The starting design was a 120-residue nanobody modelled against a DsrE family protein from Kineosporia, with CDR2 lying across two target helices and CDR3 reaching over the neighbouring loops and strands.

Target sequence: MADSLVIEVTVGADAPERCNQAFTVAAAACAGGVPVEVWLSGEAAWLGLPGRAGELTLDHTTPLSELLEIVLEVGRVRVCTQAATRRGISLDDLIEPITIGGAASYVERILRDGTQVVVY

Starting nanobody: QVQLQESGGGLVQAGGSLRLSCAASGSISSSRAVGWYRQAPGKQRELLASIVGDTYTLYADSVKDRFTISRDNAKNTVYLQINSLKPEDTAVYYCNSFRGNWDSGWDDYWGQGTQVTVSS

The two are predicted to dock like this:
């Protein structure tokens, strides 16, 4: 039985529907009492910066900025080290509870017993 | 440490309504999710509704049109309004306050439950 959910989001403004869907699932799982950890890579890395989720718009859905706020309040968000480095993003640039983590940490996290992983 | 106390249950005729209350002994911060669950004898506990922060709500499909969750921060209380009650809604109703804990897993608190019995 899964005890927690890891959601890797690899797209942002380059694929707004997929990005929004990933956060819709994350927020619903958070509200449903499931421990959730979101990992941001690729263009999703930008979403870790203040204001950036609000720049994505998509009709007929909860705004991405609201969904991110829910995940930050109840779950956890990390930005992939290489994605951050590639974009010049430092820890000080990120919304405060967001941290940076590398592939070794990601692998360790997803291999913990009871973890389900979904990649968008 | 948060302690939760449910109230408002009882015996009601089919078609009736109840308002369930979940009062906390400590502060329920806006960063925590509060959920209402029920468990009928021999069945698994099921999530009915949750609220995160002041405004984000999630409902189970089975109750979406009949149940409403709300929060009164001044009274440190979360409510579940349950309308158009049916005999199959008979169960013990529980509230739960929860959050993810990055380093130690999941951290949650449950109340003792309040019985709702719906007669035909």
């Amino acid at each position: 039985m899964a005890d927690s959910l890891v959601i890797e989001v690899t797209v942002g403004a380059d694929a707004p529907e997929r990005c929004n869907q990933a956060f819709t699932v994350a927020a619903a799982a958070c509200a449903g009492g499931v421990p959730v950890e979101v990992w941001l890579s690729g263009e999703a890395a930008w979403l870790g910066l203040p204001g950036r989720a609000g720049e994505l718009t998509l009709d007929h859905t909860t705004p991405l900025s609201e969904l991110l706020e829910i995940v930050l309040e109840v779950g956890r968000v990390r930005v992939c080290t290489q994605a951050a480095t590639r974009r010049g993003i430092s820890l000080d640039d990120l919304i405060e509870p967001i941290t940076i983590g590398g592939a070794a940490s990601y692998v360790e996290r997803i291999l913990r017993d009871g973890t389900q992983v979904v990649v968008y | 440490q948060v302690q939760l106390q449910e109230s408002g249950g009882g015996l009601v005729q089919a078609g009736g309504s109840l308002r369930l209350s979940c009062a906390a002994s400590g502060s329920i911060s806006s960063s925590r999710a509060v959920g209402w669950y029920r468990q009928a004898p021999g069945k698994q506990r099921e999530l009915l509704a949750s609220i995160v922060g002041d405004t984000y709500t999630l409902y189970a499909d089975s109750v979406k049109d009949r149940f409403t969750i709300s929060r009164d921060n001044a009274k440190n209380t979360v409510y579940l309004q349950i309308n158009s009650l049916k005999p199959e809604d008979t169960a013990v109703y529980y509230c739960n306050s929860f959050r993810g804990n990055w380093d130690s897993g999941w951290d949650d608190y449950w109340g003792q439950g309040t019985q709702v019995t719906v007669s035909s």

Numbering runs sequentially along each chain rather than following an antibody scheme. Every structure here, like every gain, loss or lack of change, was computed rather than measured.

In the nanobody's CDR2, S50 hydrogen-bonded to the backbone of target A31, while V52, Y56 and L58 covered a nonpolar patch formed by target A27, A28, A31, L67 and I70. In CDR3, F98 and W106 lay over the target's C30 to P35 stretch, W102 met target E37 and R76, and G100 made a main-chain hydrogen bond with target V74.

The first candidate, S to G at position 30 with S to E at position 50, underperformed badly in silico. No reliable pose emerged. Nanobody S30 had only grazed target E73, whereas S50 bonded to the backbone of target A31, where a longer, charged side chain may not fit. The starting sequence remained the working design.

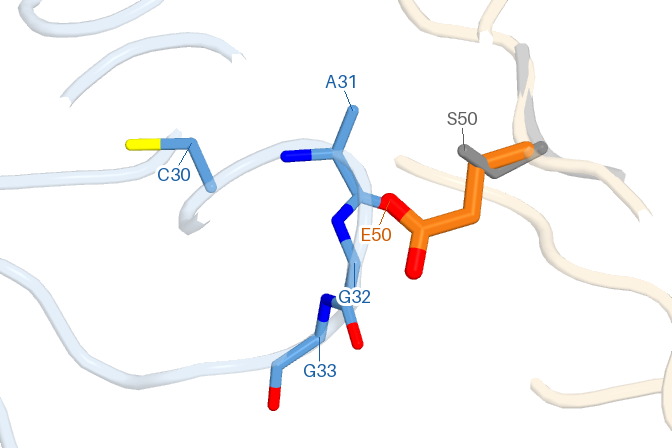
S to E at position 50, overlaid on the earlier pose near target C30 to G33, with the old side chain gray, the new one orange and target residues blue. Here and below, any dashes link polar atoms that lie close in one sampled model; only those that persist from model to model count as bonds in the text.

G to Q at position 100 was predicted to be beneficial. The main-chain bond to target V74 survived, and the new side chain rested against target G75, probably covering surface that glycine had left bare. The mutation was kept.

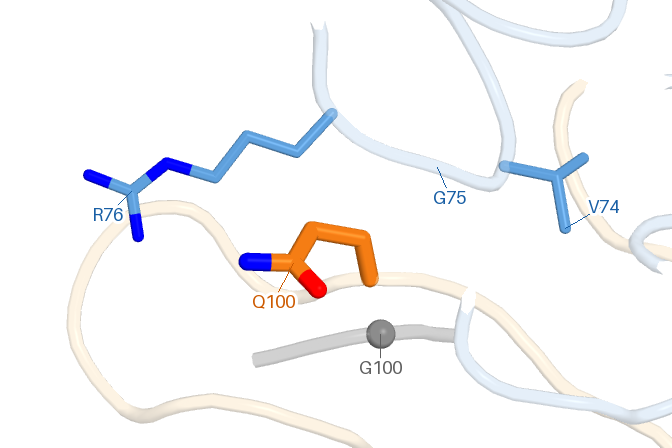
G to Q at position 100, with target V74, G75 and R76.

Adding G to R at position 53 and F to W at position 98 gave a candidate that outperformed the working design in silico. Where glycine had made no lasting contact, R53 formed salt bridges with target E69 and E73 and leaned on I70. W98 gave up phenylalanine's contacts with target V34, P35 and V74, but met A31 and hydrogen-bonded to the C30 backbone, as an indole NH can and a phenyl ring cannot. Nanobody R99 also reached target V74. Either mutation could explain the gain, and both were carried forward.

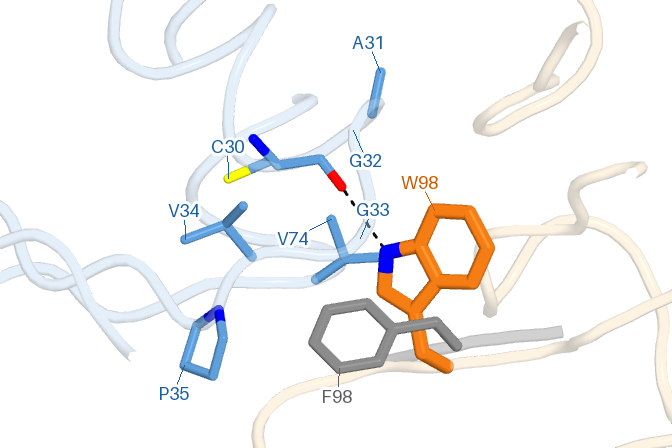
F to W at position 98, with target C30 to P35 and V74.

Next, I to G at position 28, V to I at position 52, Q to W at position 100 and D to N at position 108 were together predicted to be beneficial. The larger I52 added target C30 and E73 to valine's contacts, W100 spread onto target P35, E37 and R76, and nanobody R99 bonded to the backbone of target E73. Positions 28 and 108 stayed off the interface, so fuller packing at 52 and 100 seemed the likelier cause. All four entered the working design.

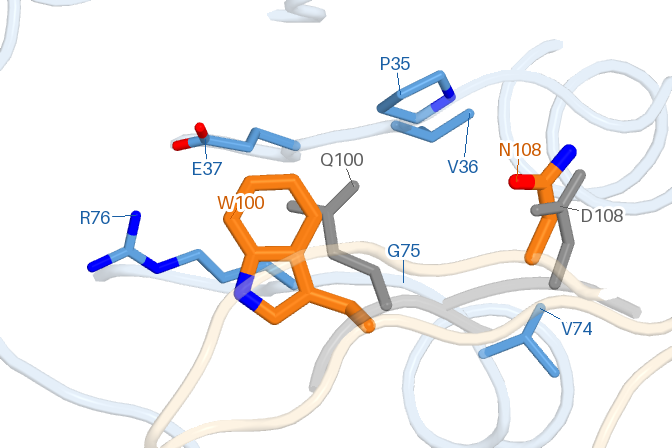
Q to W at position 100 and D to N at position 108, with target P35 to E37 and V74 to R76.

The combination of S to D at position 50, R to H at position 53, Y to M at position 56 and W to R at position 102 was predicted to be strongly deleterious. It could not be placed with confidence and was dropped. It had disturbed the S50 hydrogen bond, the R53 salt bridges and the Y56 bond to the backbone of target A28 all at once, so the blame could not be assigned.

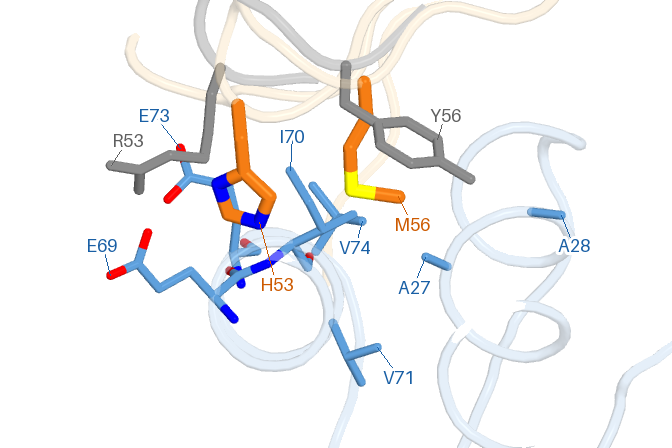
Y to M at position 56 and R to H at position 53, overlaid on the earlier pose near target A27, A28, E69, I70, E73 and V74.

With S to N at position 31 and W to M at position 106, the nanobody underperformed by a wide margin in silico. Position 31 remained peripheral, but M106 lost tryptophan's hold on target G33, V34 and P35, and nanobody R99 left target V74. That loop probably needs a broad, flat ring against it, and W106 stayed.

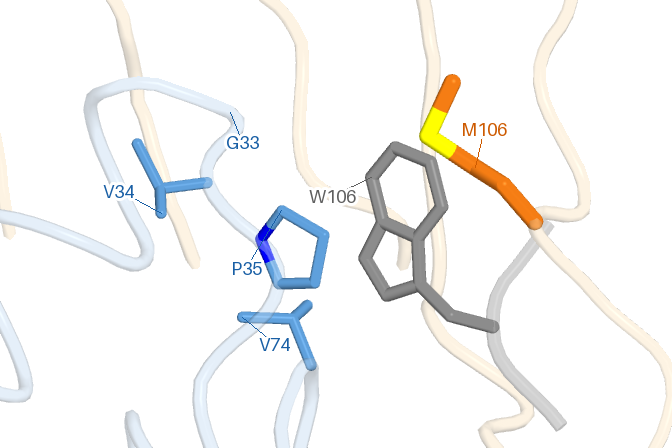
W to M at position 106, with target G33, V34, P35 and V74.

A candidate carrying S to D at position 31, I to L at position 52, R to Y at position 53 and L to D at position 58 underperformed severely in silico. Its pose was uncertain, and it was set aside. Plausibly, it suffered from losing the salt bridges while bringing aspartates near the target's acidic E73 and nonpolar A31.

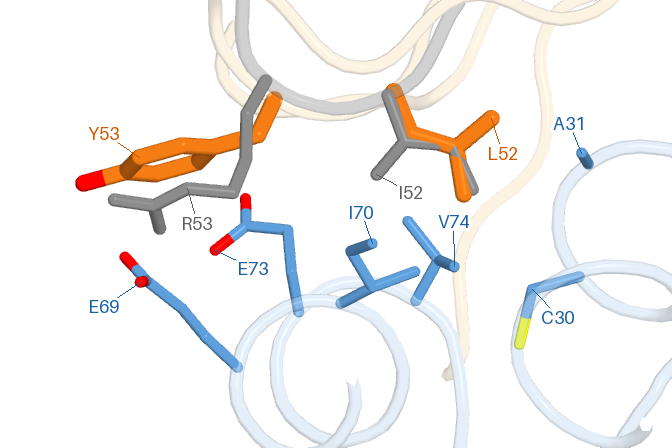
I to L at position 52 and R to Y at position 53, with target C30, A31, E69, I70, E73 and V74.

A to G at position 33, V to M at position 34, W to E at position 100 and W to P at position 102 were jointly predicted to be neutral. E100 kept the bond to target V74 and traded contacts with P35 and E37 for a salt bridge to R76. The backbones of nanobody N101 and P102 also bonded to target R76, while R99 lost its bond to target E73. Gains and losses may have cancelled, and none of the mutations was kept.

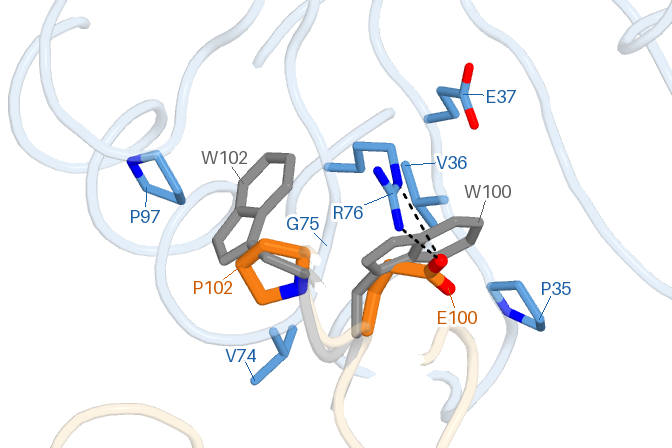
W to E at position 100 and W to P at position 102, with target P35 to E37, V74 to R76 and P97.

Pairing S to N at position 50 with Y to S at position 56 was predicted to be highly deleterious. No dependable complex was modelled, and the pair was discarded. Serine is too short to replace tyrosine across target A27, A28, A31 and I70, and asparagine may have crowded the site beside A31.

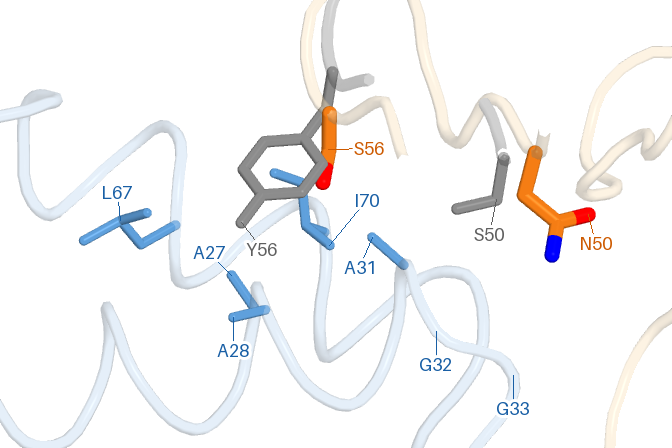
Y to S at position 56 and S to N at position 50, with target A27, A28, A31 to G33, L67 and I70.

On its own, Y to I at position 56 underperformed sharply in silico. Isoleucine reached only target I70, losing A27, A31 and the bond to the A28 backbone, and nanobody I52, R53 and W100 shed contacts too. Hydrophobicity alone was evidently insufficient, and the retained tyrosine seemed to seat the wider interface through its ring and hydroxyl.

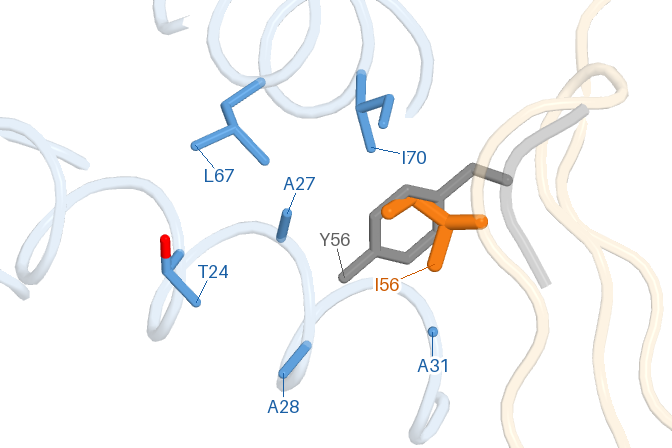
Y to I at position 56, with target T24, A27, A28, A31, L67 and I70.

D to T at position 54 with W to P at position 102 outperformed the working design in silico. The contacts did not explain why: position 54 stayed clear of the target, P102 touched target P97 as tryptophan had, and nanobody W100 lost target P35. Proline may have stiffened CDR3, or removing a negative charge may have helped near the target's glutamates. Both were adopted.

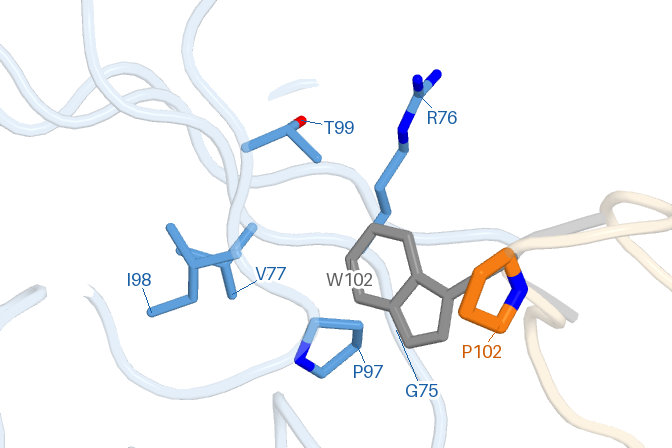
W to P at position 102, with target G75 to V77 and P97 to T99.

The predicted effect of W to M at position 100 was neutral. Methionine preserved the contacts with target V74, G75 and R76 and added P35, while nanobody N101 bonded to target R76. An aromatic ring appeared unnecessary here, although the working design kept W100.

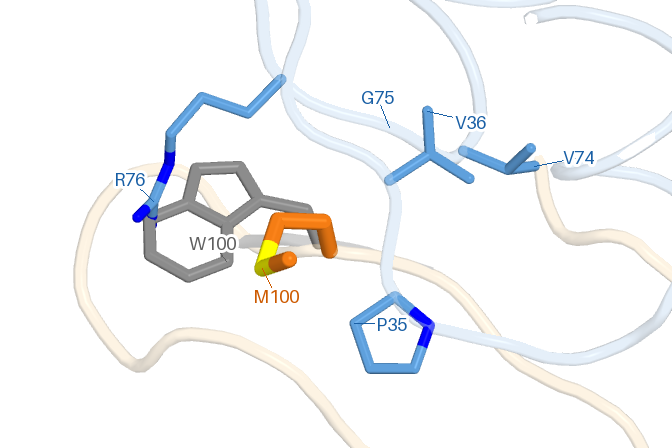
W to M at position 100, with target P35, V36 and V74 to R76.

A to V at position 33 plus Y to M at position 56 was predicted to be strongly deleterious. V33 still met target V74, but M56, while touching target A27 and I70, lost A31 and the A28 hydrogen bond. Nanobody I52, R53 and W98 also lost contacts, echoing the isoleucine result, and the candidate was dropped.

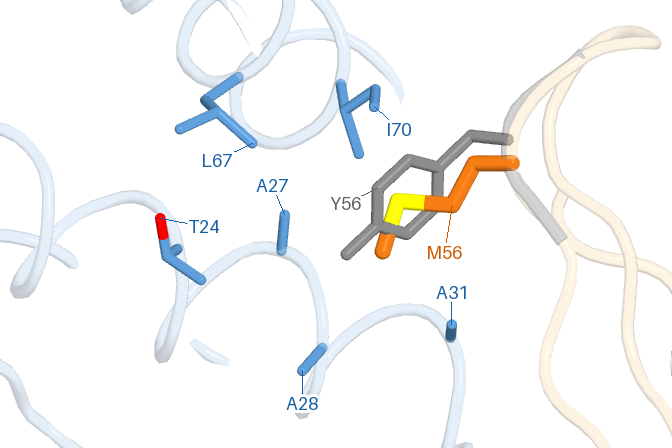
Y to M at position 56, with target T24, A27, A28, A31, L67 and I70.

Combining R to G at position 53, W to F at position 98, W to G at position 100 and P to G at position 102 led to marked underperformance in silico. The salt bridges to target E69 and E73 vanished, along with the bonds to the target's C30 and A28 backbones. G100 held only its main-chain bond. A new salt bridge from nanobody D103 to target R76 apparently could not compensate, so the working design stood.

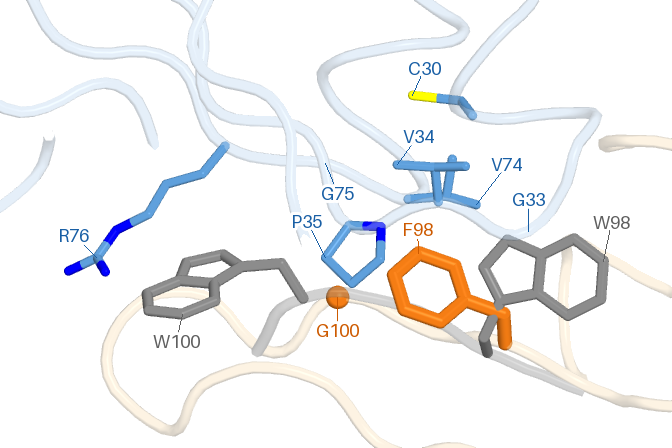
W to F at position 98 and W to G at position 100, with target C30, G33 to P35 and V74 to R76.

Another candidate, with S to R at position 50, I to L at position 52, Y to M at position 56 and P to S at position 102, underperformed heavily in silico. It found no convincing pose and was not retained. Three of the replaced residues had surrounded target A31, where a bulky arginine would probably be hard to accommodate.

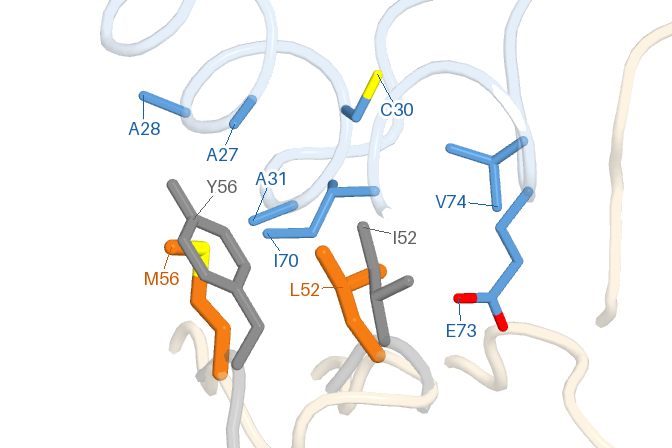
I to L at position 52 and Y to M at position 56, with target A27, A28, C30, A31, I70, E73 and V74.

S to R at position 31 was predicted to be neutral. Arginine turned a glancing contact with target E73 into a salt bridge, perhaps of little value because nanobody R53 already paired with that glutamate. S31 stayed.

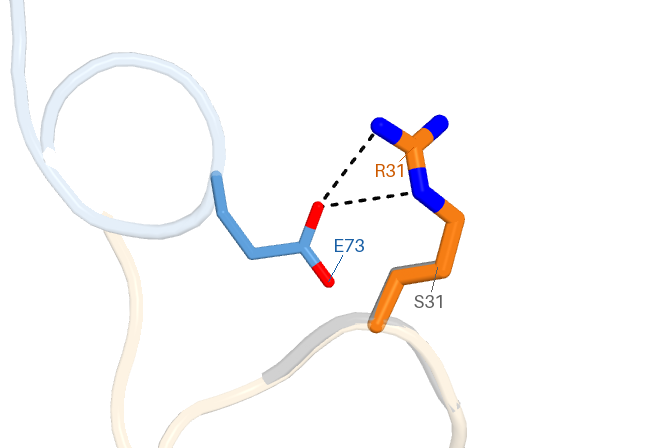
S to R at position 31, with target E73.

Together, S to P at position 50, Y to G at position 56, L to F at position 58 and R to D at position 99 were predicted to be severely deleterious. The model could not settle on a pose, and the working design was unchanged. The serine hydroxyl and tyrosine ring were both gone, though altering L58 beside target A31 and R99 beside target V74 may also have mattered.

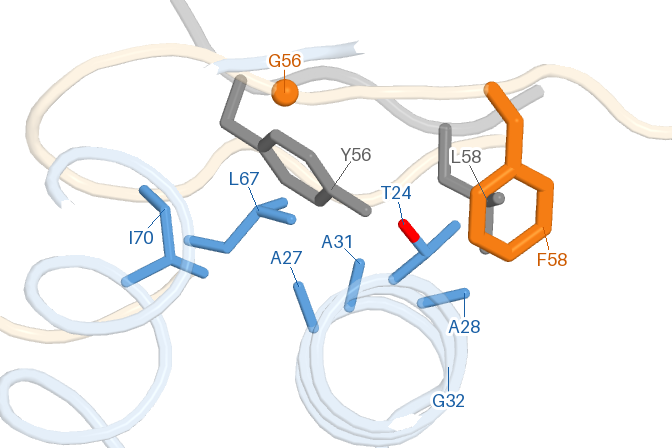
L to F at position 58 and Y to G at position 56, overlaid on the earlier pose near target T24, A27, A28, A31, G32, L67 and I70.

The best design overall carried G28, I52, R53, T54, W98, W100, P102 and N108. It far outperformed the start in silico, with a confidently predicted interface.

Final nanobody: QVQLQESGGGLVQAGGSLRLSCAASGSGSSSRAVGWYRQAPGKQRELLASIIRTTYTLYADSVKDRFTISRDNAKNTVYLQINSLKPEDTAVYYCNSWRWNPDSGWDNYWGQGTQVTVSS

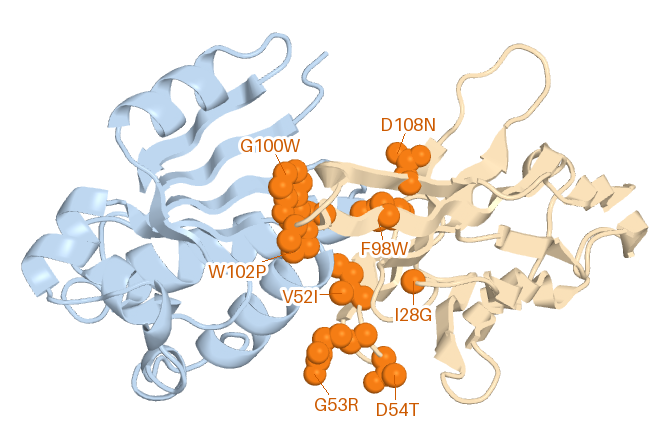
The final complex, with the target pale blue, the nanobody pale orange and side chains that differ from the start as orange spheres.

For this target, the predictions favor close nonpolar packing around its A27, A31, I70 and V74, secured by hydrogen bonds to its backbone. On the nanobody, the clearest requirement is tyrosine at position 56. The models also favor a small serine at 50, aliphatic residues at 52 and 58, arginine at 53 facing the target's glutamates, and tryptophans at 98 and 106 along its C30 to P35 stretch, although these were only tested alongside other mutations. Position 100 prefers a sizeable side chain over glycine, with tryptophan and methionine about equal, and proline suits 102. The predictions argue against replacing Y56, putting bulk or charge at 50, or stripping away R53 and the CDR3 tryptophans together, and they give no reason to add a salt bridge at position 31.